The target is a YlxR family protein from Janibacter. Its site combines strands and loops rich in arginine with patches of nonpolar side chains.

The target sequence is: MTETDPAGARLSEVDRAGLQSDATPAGPIRTCIGCRGRDSRSTLLRIVVVTDDRGETTAAPDPRKCLPGRGAWLHPDIACLDLAVRRRALSRAFRQRVEGTDALRAWIQDVGSSQQ

The starting design, a 93-residue minibinder, is: SPRYYILLWRKDGPDMYEFKSEESLLKFAKSNNIPNIALPEPQNEDEREMQKVFQELMKKYRDTDDILEGLDAYMKSKGYKPGDNYVFVFEEN

In silico complex, binder last:
Amino acid sequence: MTETDPAGARLSEVDRAGLQSDATPAGPIRTCIGCRGRDSRSTLLRIVVVTDDRGETTAAPDPRKCLPGRGAWLHPDIACLDLAVRRRALSRAFRQRVEGTDALRAWIQDVGSSQQ
Amino acid sequence: SPRYYILLWRKDGPDMYEFKSEESLLKFAKSNNIPNIALPEPQNEDEREMQKVFQELMKKYRDTDDILEGLDAYMKSKGYKPGDNYVFVFEEN
């Protein structure tokens, strides 16, 4: 019988014996291009580069993680976006010039910060 | 101290999970029914080679996407197929 030991039950008993809560990431990891920290993919916003009507390349949010092309990952907060912009991380991550982040910033302010 | 990684190589691409101990890795794999997990120690020449490739990529790149891109390219070049999942060990300098 191999079902004597569900992971949650054993960990729960150890927690009662004084261990702190497990900080293991809930899913696969990615690296935020702003703060350069590694975090769960589910915590991070995928971003892509899109071309607007004028031919300008801009960073856009991909919260469904379904848009084609090279992506990058960012904590959905303004501090990490500002770090990425200051460090020129967007152009480096996409290996091309990125000319705007307005749509990304607006999304983070309105949707990402609301704790879906 | 070393970090432990599970690479899940799925049809839509690889994902990587990070753990501070072999014990936490094994608990995670068991509780999530992750198939085809080899033990942390490489058991043949192919696995030893892949471990070296992983370590070189981890030293070369900070961004996880670059590491995963390199691993995916390596696995495809050697004829591996999605569904072959791996455990790696990396020691920080």

The binder's second strand lies along target G27 to R30, while acidic residues on its third helix pair with target R30, R70 and R95. All structures here are computed, and every verdict on binding comes from a prediction about the interface, not a measurement. Mutations are always in the binder, and the starting design is the first lead.

The first round changes S to A at position 31, a first-helix residue with no steady target contact. The complex is predicted to hold as before. Alanine makes no contact either, although the pose shifts and binder F19 and F28 reach target P25.

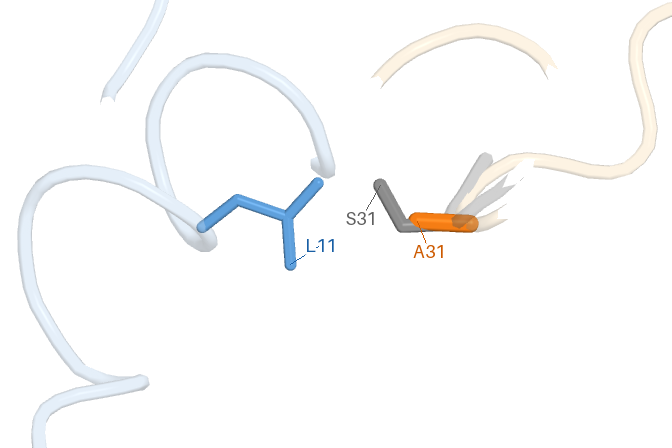
S to A at position 31 near target L11, old binder overlaid on the new pose, with old side chains gray, new ones orange and target residues blue. Throughout, dashed lines are the polar contacts of just the one model drawn; the discussion ignores those that don't recur across predictions.

Next comes M to F at position 16, where methionine packs against target I29 and shares a backbone hydrogen bond with it. The variant is expected to bind more loosely than the current lead. No reliable pose emerges; a rigid ring may fit this strand pairing poorly.

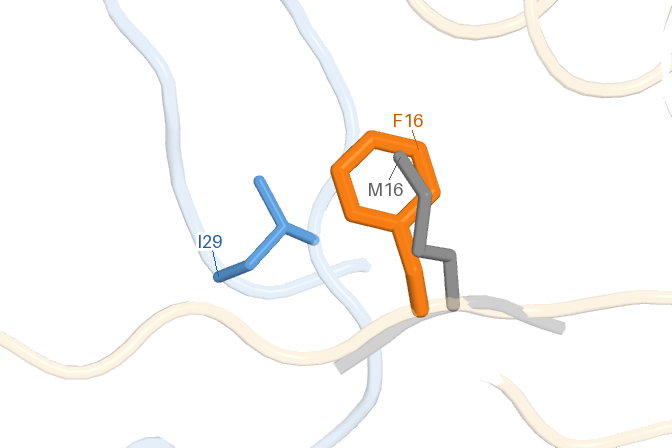
M to F at position 16, beside target I29.

The third round combines M to L at position 16, T to I at 64, D to K at 66 and L to F at 68. The old residues meet target I29 to T31, with D66 salt-bridged to target R95. Relative to the current lead, the predicted association weakens. The pose is uncertain, and lysine facing arginine is one suspect among several.

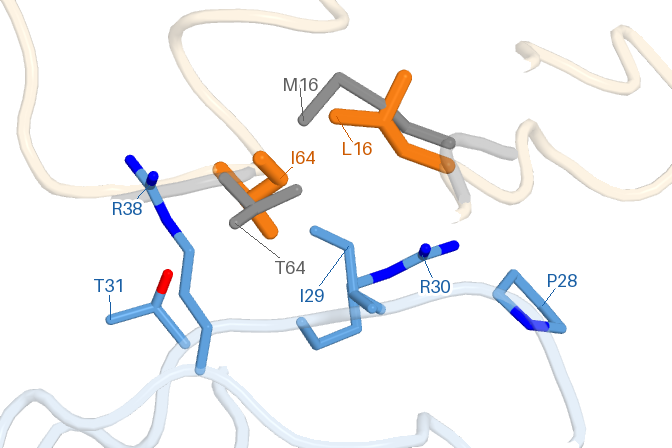
T to I at 64 and M to L at 16, overlaid on the earlier pose by target P28 to T31 and R38.

E to W at position 18 and D to S at 66 replace residues touching target I29 and R95, respectively. With both, the modelled complex seems more loosely bound. It has no dependable pose, and either the added bulk or the lost charge could be responsible.

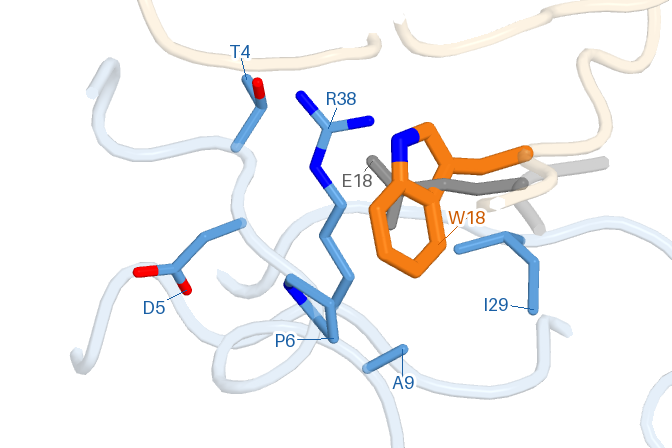
E to W at position 18, near target I29 and R38.

Round five brings K to Y at position 30, D to E at 65, L to E at 68 and E to K at 69. Binder K30 has no steady contact, D65 engages target R30 and W73, L68 rests on target R30, and E69 pairs with target R70. The predicted complex weakens. Its placement is unresolved, perhaps because the helix's charge pairing is disturbed.

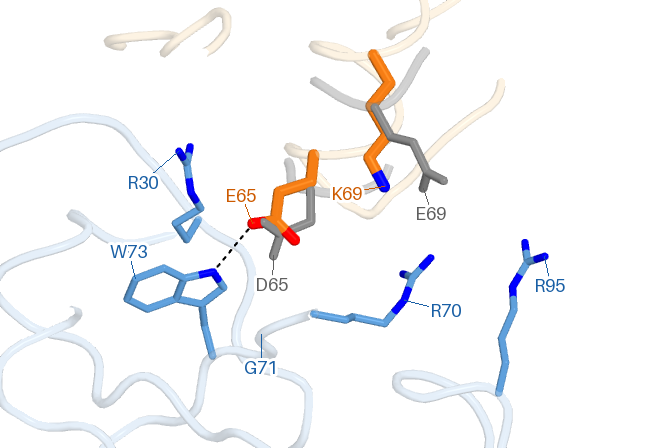
D to E at 65 and E to K at 69, with target R30, R70, W73 and R95.

M to L at position 16 is now paired with T to A at 64. Both old residues touch target I29, and threonine also packs on R30 and hydrogen-bonds to T31. Binding is predicted to be looser than in the current lead. No trustworthy pose results, and the mutations' effects cannot be separated.

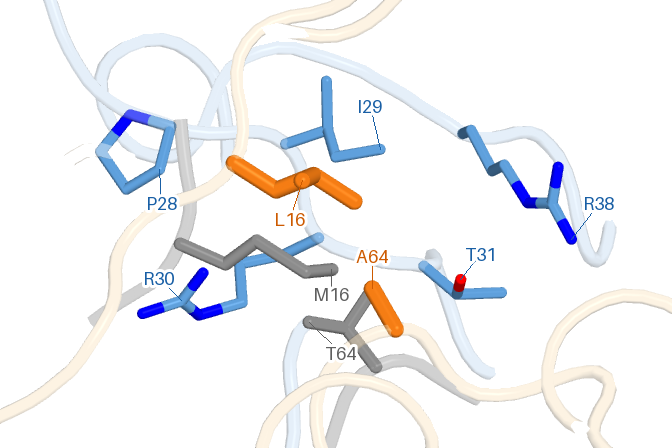
T to A at 64 and M to L at 16, beside target P28 to T31.

The seventh round makes E to P at position 18, K to I at 27, R to K at 62 and I to V at 67. Binder E18 touches target I29, K27 has no steady partner, R62 bonds through its backbone to target T31 and R38, and I67 grazes R38. The computed association is weaker, with no settled pose. Proline, lacking a backbone NH, may disrupt the strand.

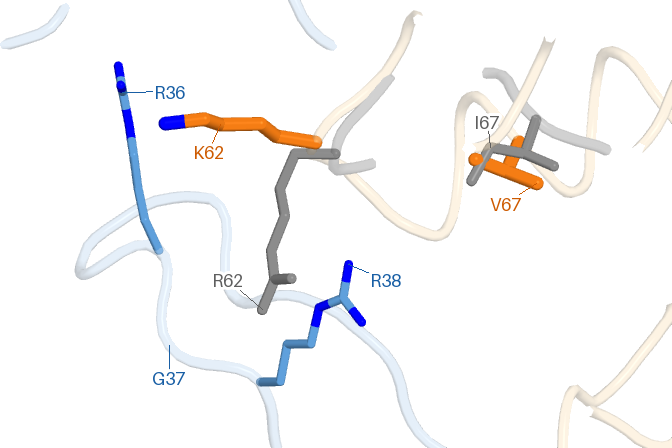
R to K at 62 and I to V at 67, near target R36 to R38.

M to D at position 16 again replaces the methionine lying against target I29. With aspartate, the modelled complex seems looser. No clear pose forms, plausibly because a short, charged side chain suits an isoleucine neighbor poorly.

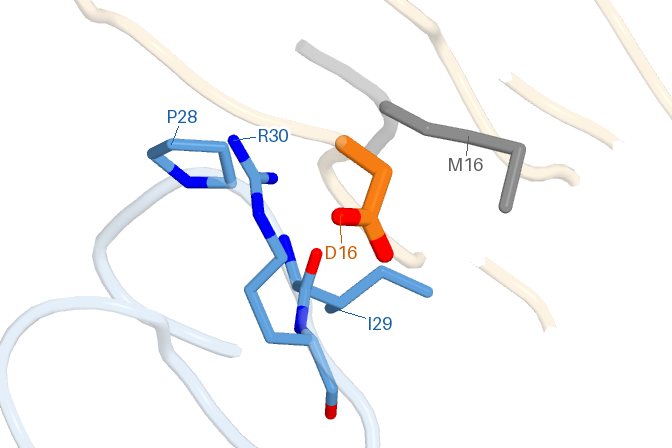
M to D at position 16, overlaid on the earlier pose by target P28 to R30.

R to F at position 62 alters the loop residue whose backbone bonds to target T31 and R38. The predicted complex stays about as stable. Phenylalanine keeps the T31 bond and exchanges the R38 bond for packing on R36. In the shifted pose, binder Y5 meets target I29, and F19 and F28 meet target P25, without evident net gain.

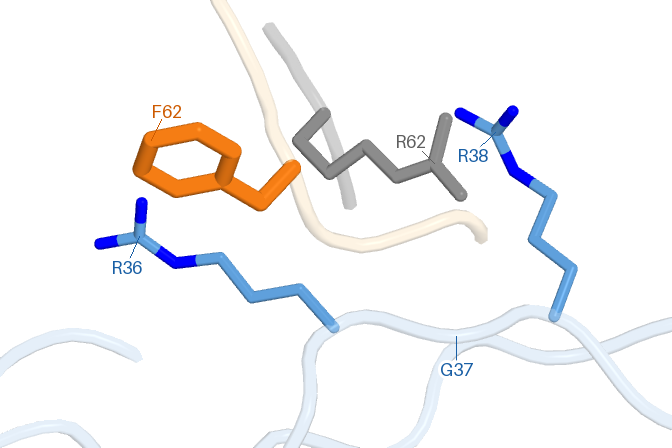
R to F at position 62, beside target R36 to R38.

Round ten pairs Y to E at position 17, which rests on target G27 and P28, with R to E at 62, the backbone partner of target T31 and R38. This variant is expected to be looser than the current lead. Its pose is uncertain; losing a ring against proline may outweigh any attraction to the arginines.

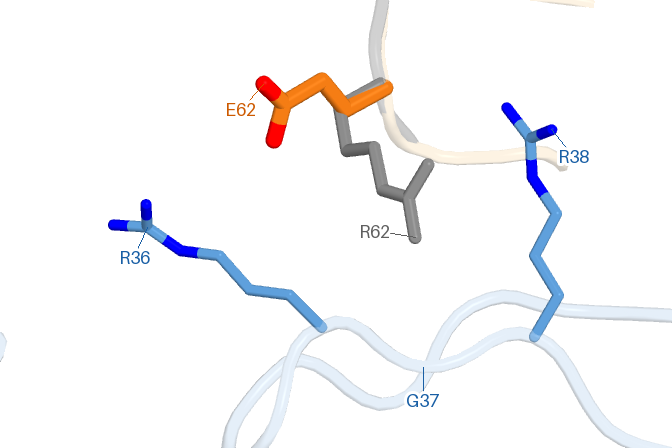
R to E at position 62, overlaid on the earlier pose by target R36 to R38.

E to Y at position 18, against target I29, accompanies S to V at 24, a first-helix residue without steady contact. Relative to the current lead, the predicted association weakens. No reliable pose is found, so there are no contacts to explain the loss.

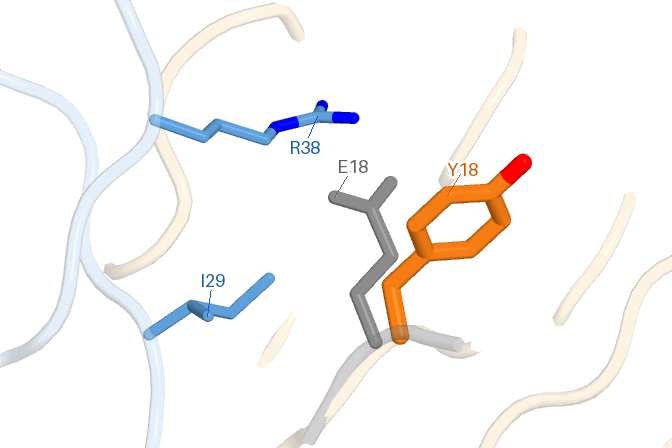
E to Y at position 18, overlaid on the earlier pose by target I29 and R38.

R to W at position 62 returns to the arginine whose backbone bonds to target T31 and R38. With this mutation, the modelled complex seems far more tightly bound, and the variant becomes the current lead. The pose shifts, and tryptophan retains the T31 bond while packing against T31, I33 and R36. Its larger ring probably covers nonpolar surface that phenylalanine cannot reach.

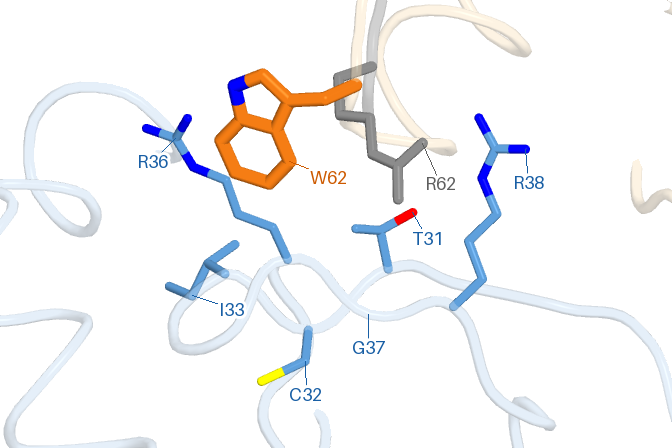
R to W at position 62, with target T31 to I33 and R36 to R38.

S to P at position 24 changes a helix residue with no steady target partner. The complex is predicted to hold as before. Proline likewise makes no lasting contact, which may explain the indifference.

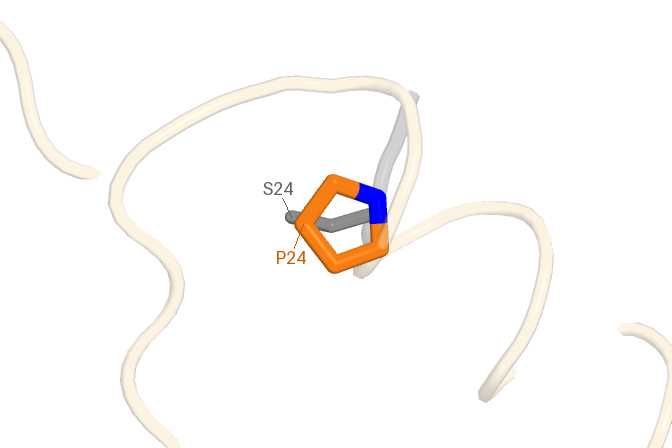
S to P at position 24, old binder overlaid on the new pose, with no target residue close enough to draw.

Round fourteen makes P to W at position 14, M to W at 58, W to S at 62 and E to Y at 69. Binder P14 has no steady contact, M58 lies on target R38, W62 covers target T31, I33 and R36, and E69 pairs with target R70 and R95. Binding is predicted to be looser. In a shifted pose, W14 gains a backbone bond to target R30, W58 stays on R38, and Y69 packs on R70 and bonds to the G71 backbone. S62 only brushes the target, however, and the salt bridges from binder positions 15 and 69 vanish, losses that probably outweigh the gains.

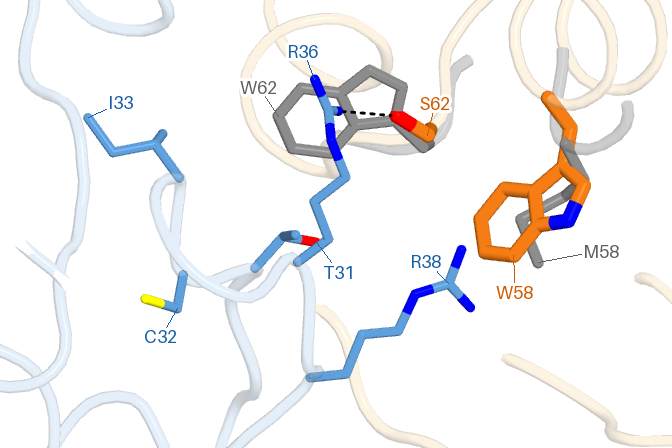
W to S at 62 and M to W at 58, with target T31, I33, R36 and R38.

L to N at position 8 and F to Y at 90 affect the first and third strands, neither residue steadily touching the target. The predicted association strengthens, and this variant becomes the current lead. Neither new residue makes steady contact, though binder F28 now meets target P25. The contacts do not really explain the gain.

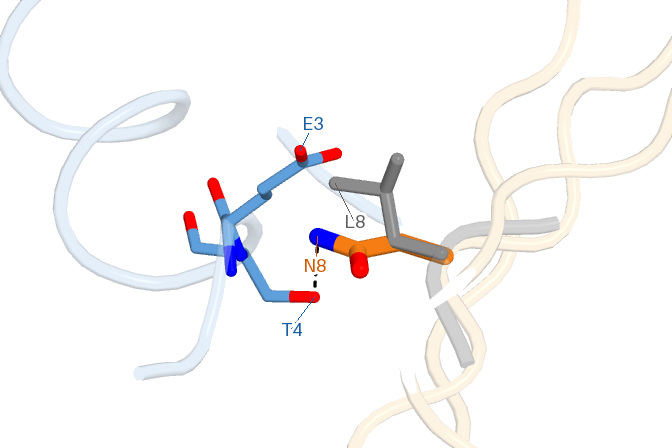
L to N at position 8 near target E3 and T4, old binder overlaid on the new pose.

Round sixteen makes R to L at position 3, E to K at 23, T to V at 64 and N to Q at 93. Only T64 has steady contacts, packing on target R30 and bonding to T31. The modelled complex seems tighter, and all four mutations pass into the current lead. The pose shifts, and valine loses the hydroxyl bond but keeps the backbone bond, packing against target I29, R30 and R38. A threonine-sized nonpolar group may suit this spot, though its contribution is not isolated.

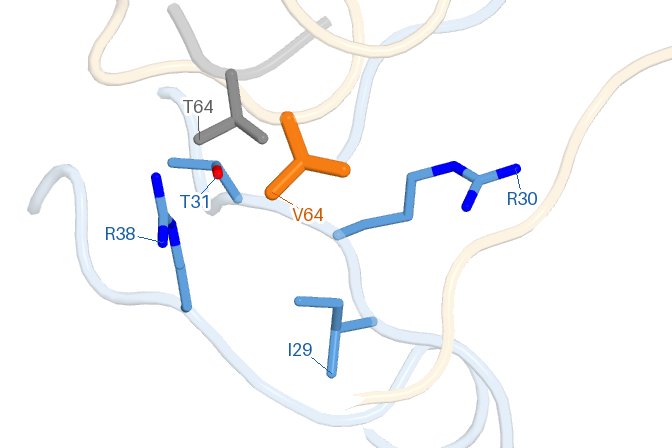
T to V at position 64, among target I29 to T31 and R38.

Next are P to V at position 14, E to R at 18, S to G at 21 and L to K at 68. Binder P14 and L68 graze target R30, E18 rests on target I29, and S21 hydrogen-bonds to target D22. The predicted complex weakens greatly, leaving no dependable pose. Added positive charge near the target's arginines is a possible cause.

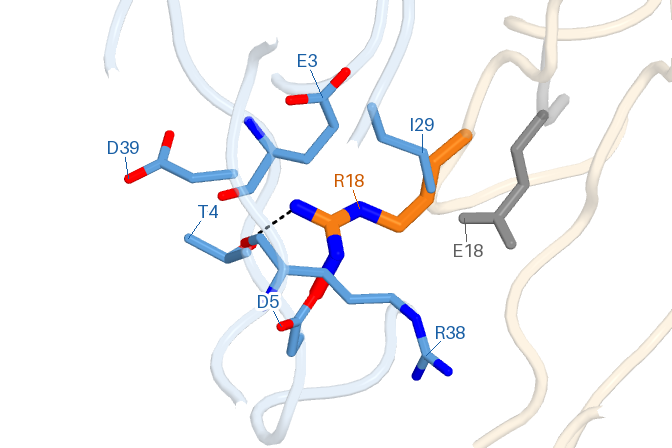
E to R at position 18, near target I29, R38 and D39.

Round eighteen makes W to Q at position 62, V to Y at 64, D to W at 66 and I to E at 67. Binder W62 and V64 bond to target T31 and pack around it, D66 pairs with target R92 and R95, and I67 grazes R38. Binding is expected to be far looser than in the current lead. The pose is unresolved, probably because packing and charge pairing are disturbed together.

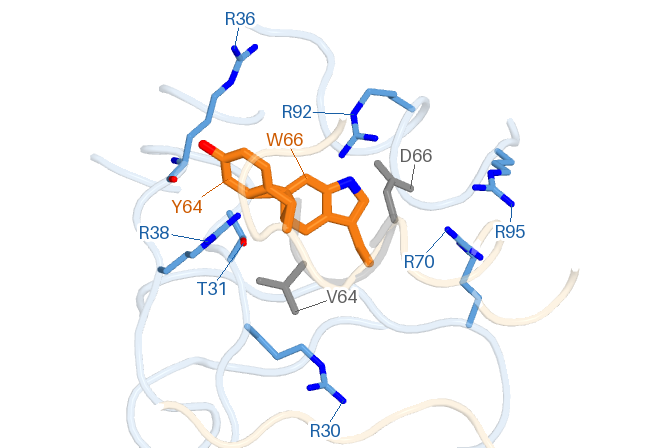
D to W at 66 and V to Y at 64, overlaid on the earlier pose by target T31, R38, R92 and R95.

S to K at position 31 revisits a serine without steady target contact. The predicted association is essentially unaltered. The pose shifts, but lysine, like alanine, finds no partner.

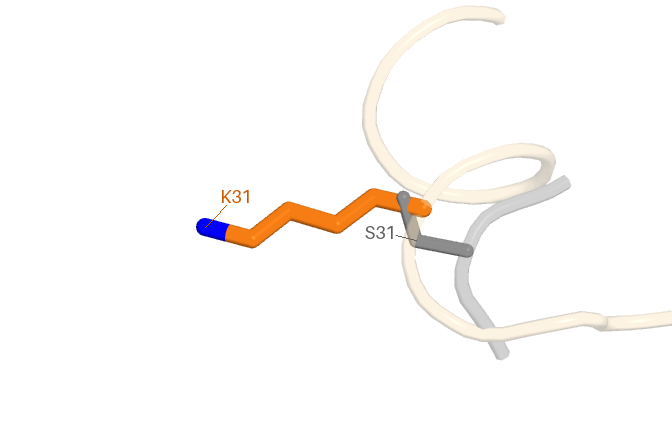
S to K at position 31, with no target residue close enough to draw.

The best design is the lead from round sixteen, carrying L3, N8, K23, W62, V64, Y90 and Q93. It has a confidently modelled interface and is predicted to bind far better than the start.

Its sequence is: SPLYYILNWRKDGPDMYEFKSEKSLLKFAKSNNIPNIALPEPQNEDEREMQKVFQELMKKYWDVDDILEGLDAYMKSKGYKPGDNYVFVYEEQ

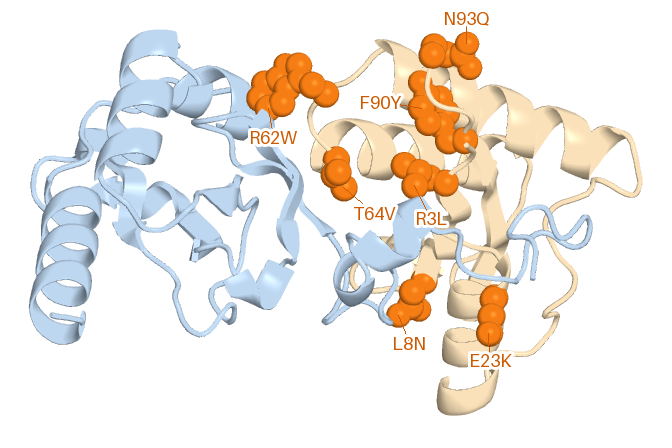
The final complex, target pale blue and binder pale orange, with side chains that differ from the start as orange spheres.

The predictions favor, most clearly, tryptophan at binder position 62, bonded through its backbone to target T31 and spread across T31, I33, R36 and R92. Phenylalanine there only matches arginine. Beside it, a compact valine at 64 appears suitable, although variants with alanine, isoleucine or tyrosine, all carrying other mutations, fare worse.

They also favor keeping the binder's second strand intact, with M16 paired to the backbone of target I29, Y17 on target G27 and P28, and E18 against I29. Acidic residues answer the target's arginines: D15 meets R30 and R41, D65 meets R30, D66 meets R92 and R95, and E69 meets R70 and R95.

Phenylalanine and aspartate at position 16 are each disfavored on their own. Replacing E18, removing the third helix's acids or adding positive charge there also looks unwise, though that evidence comes from combined mutations. Binder positions 24 and 31 tolerate the single changes tried, with no predicted gain.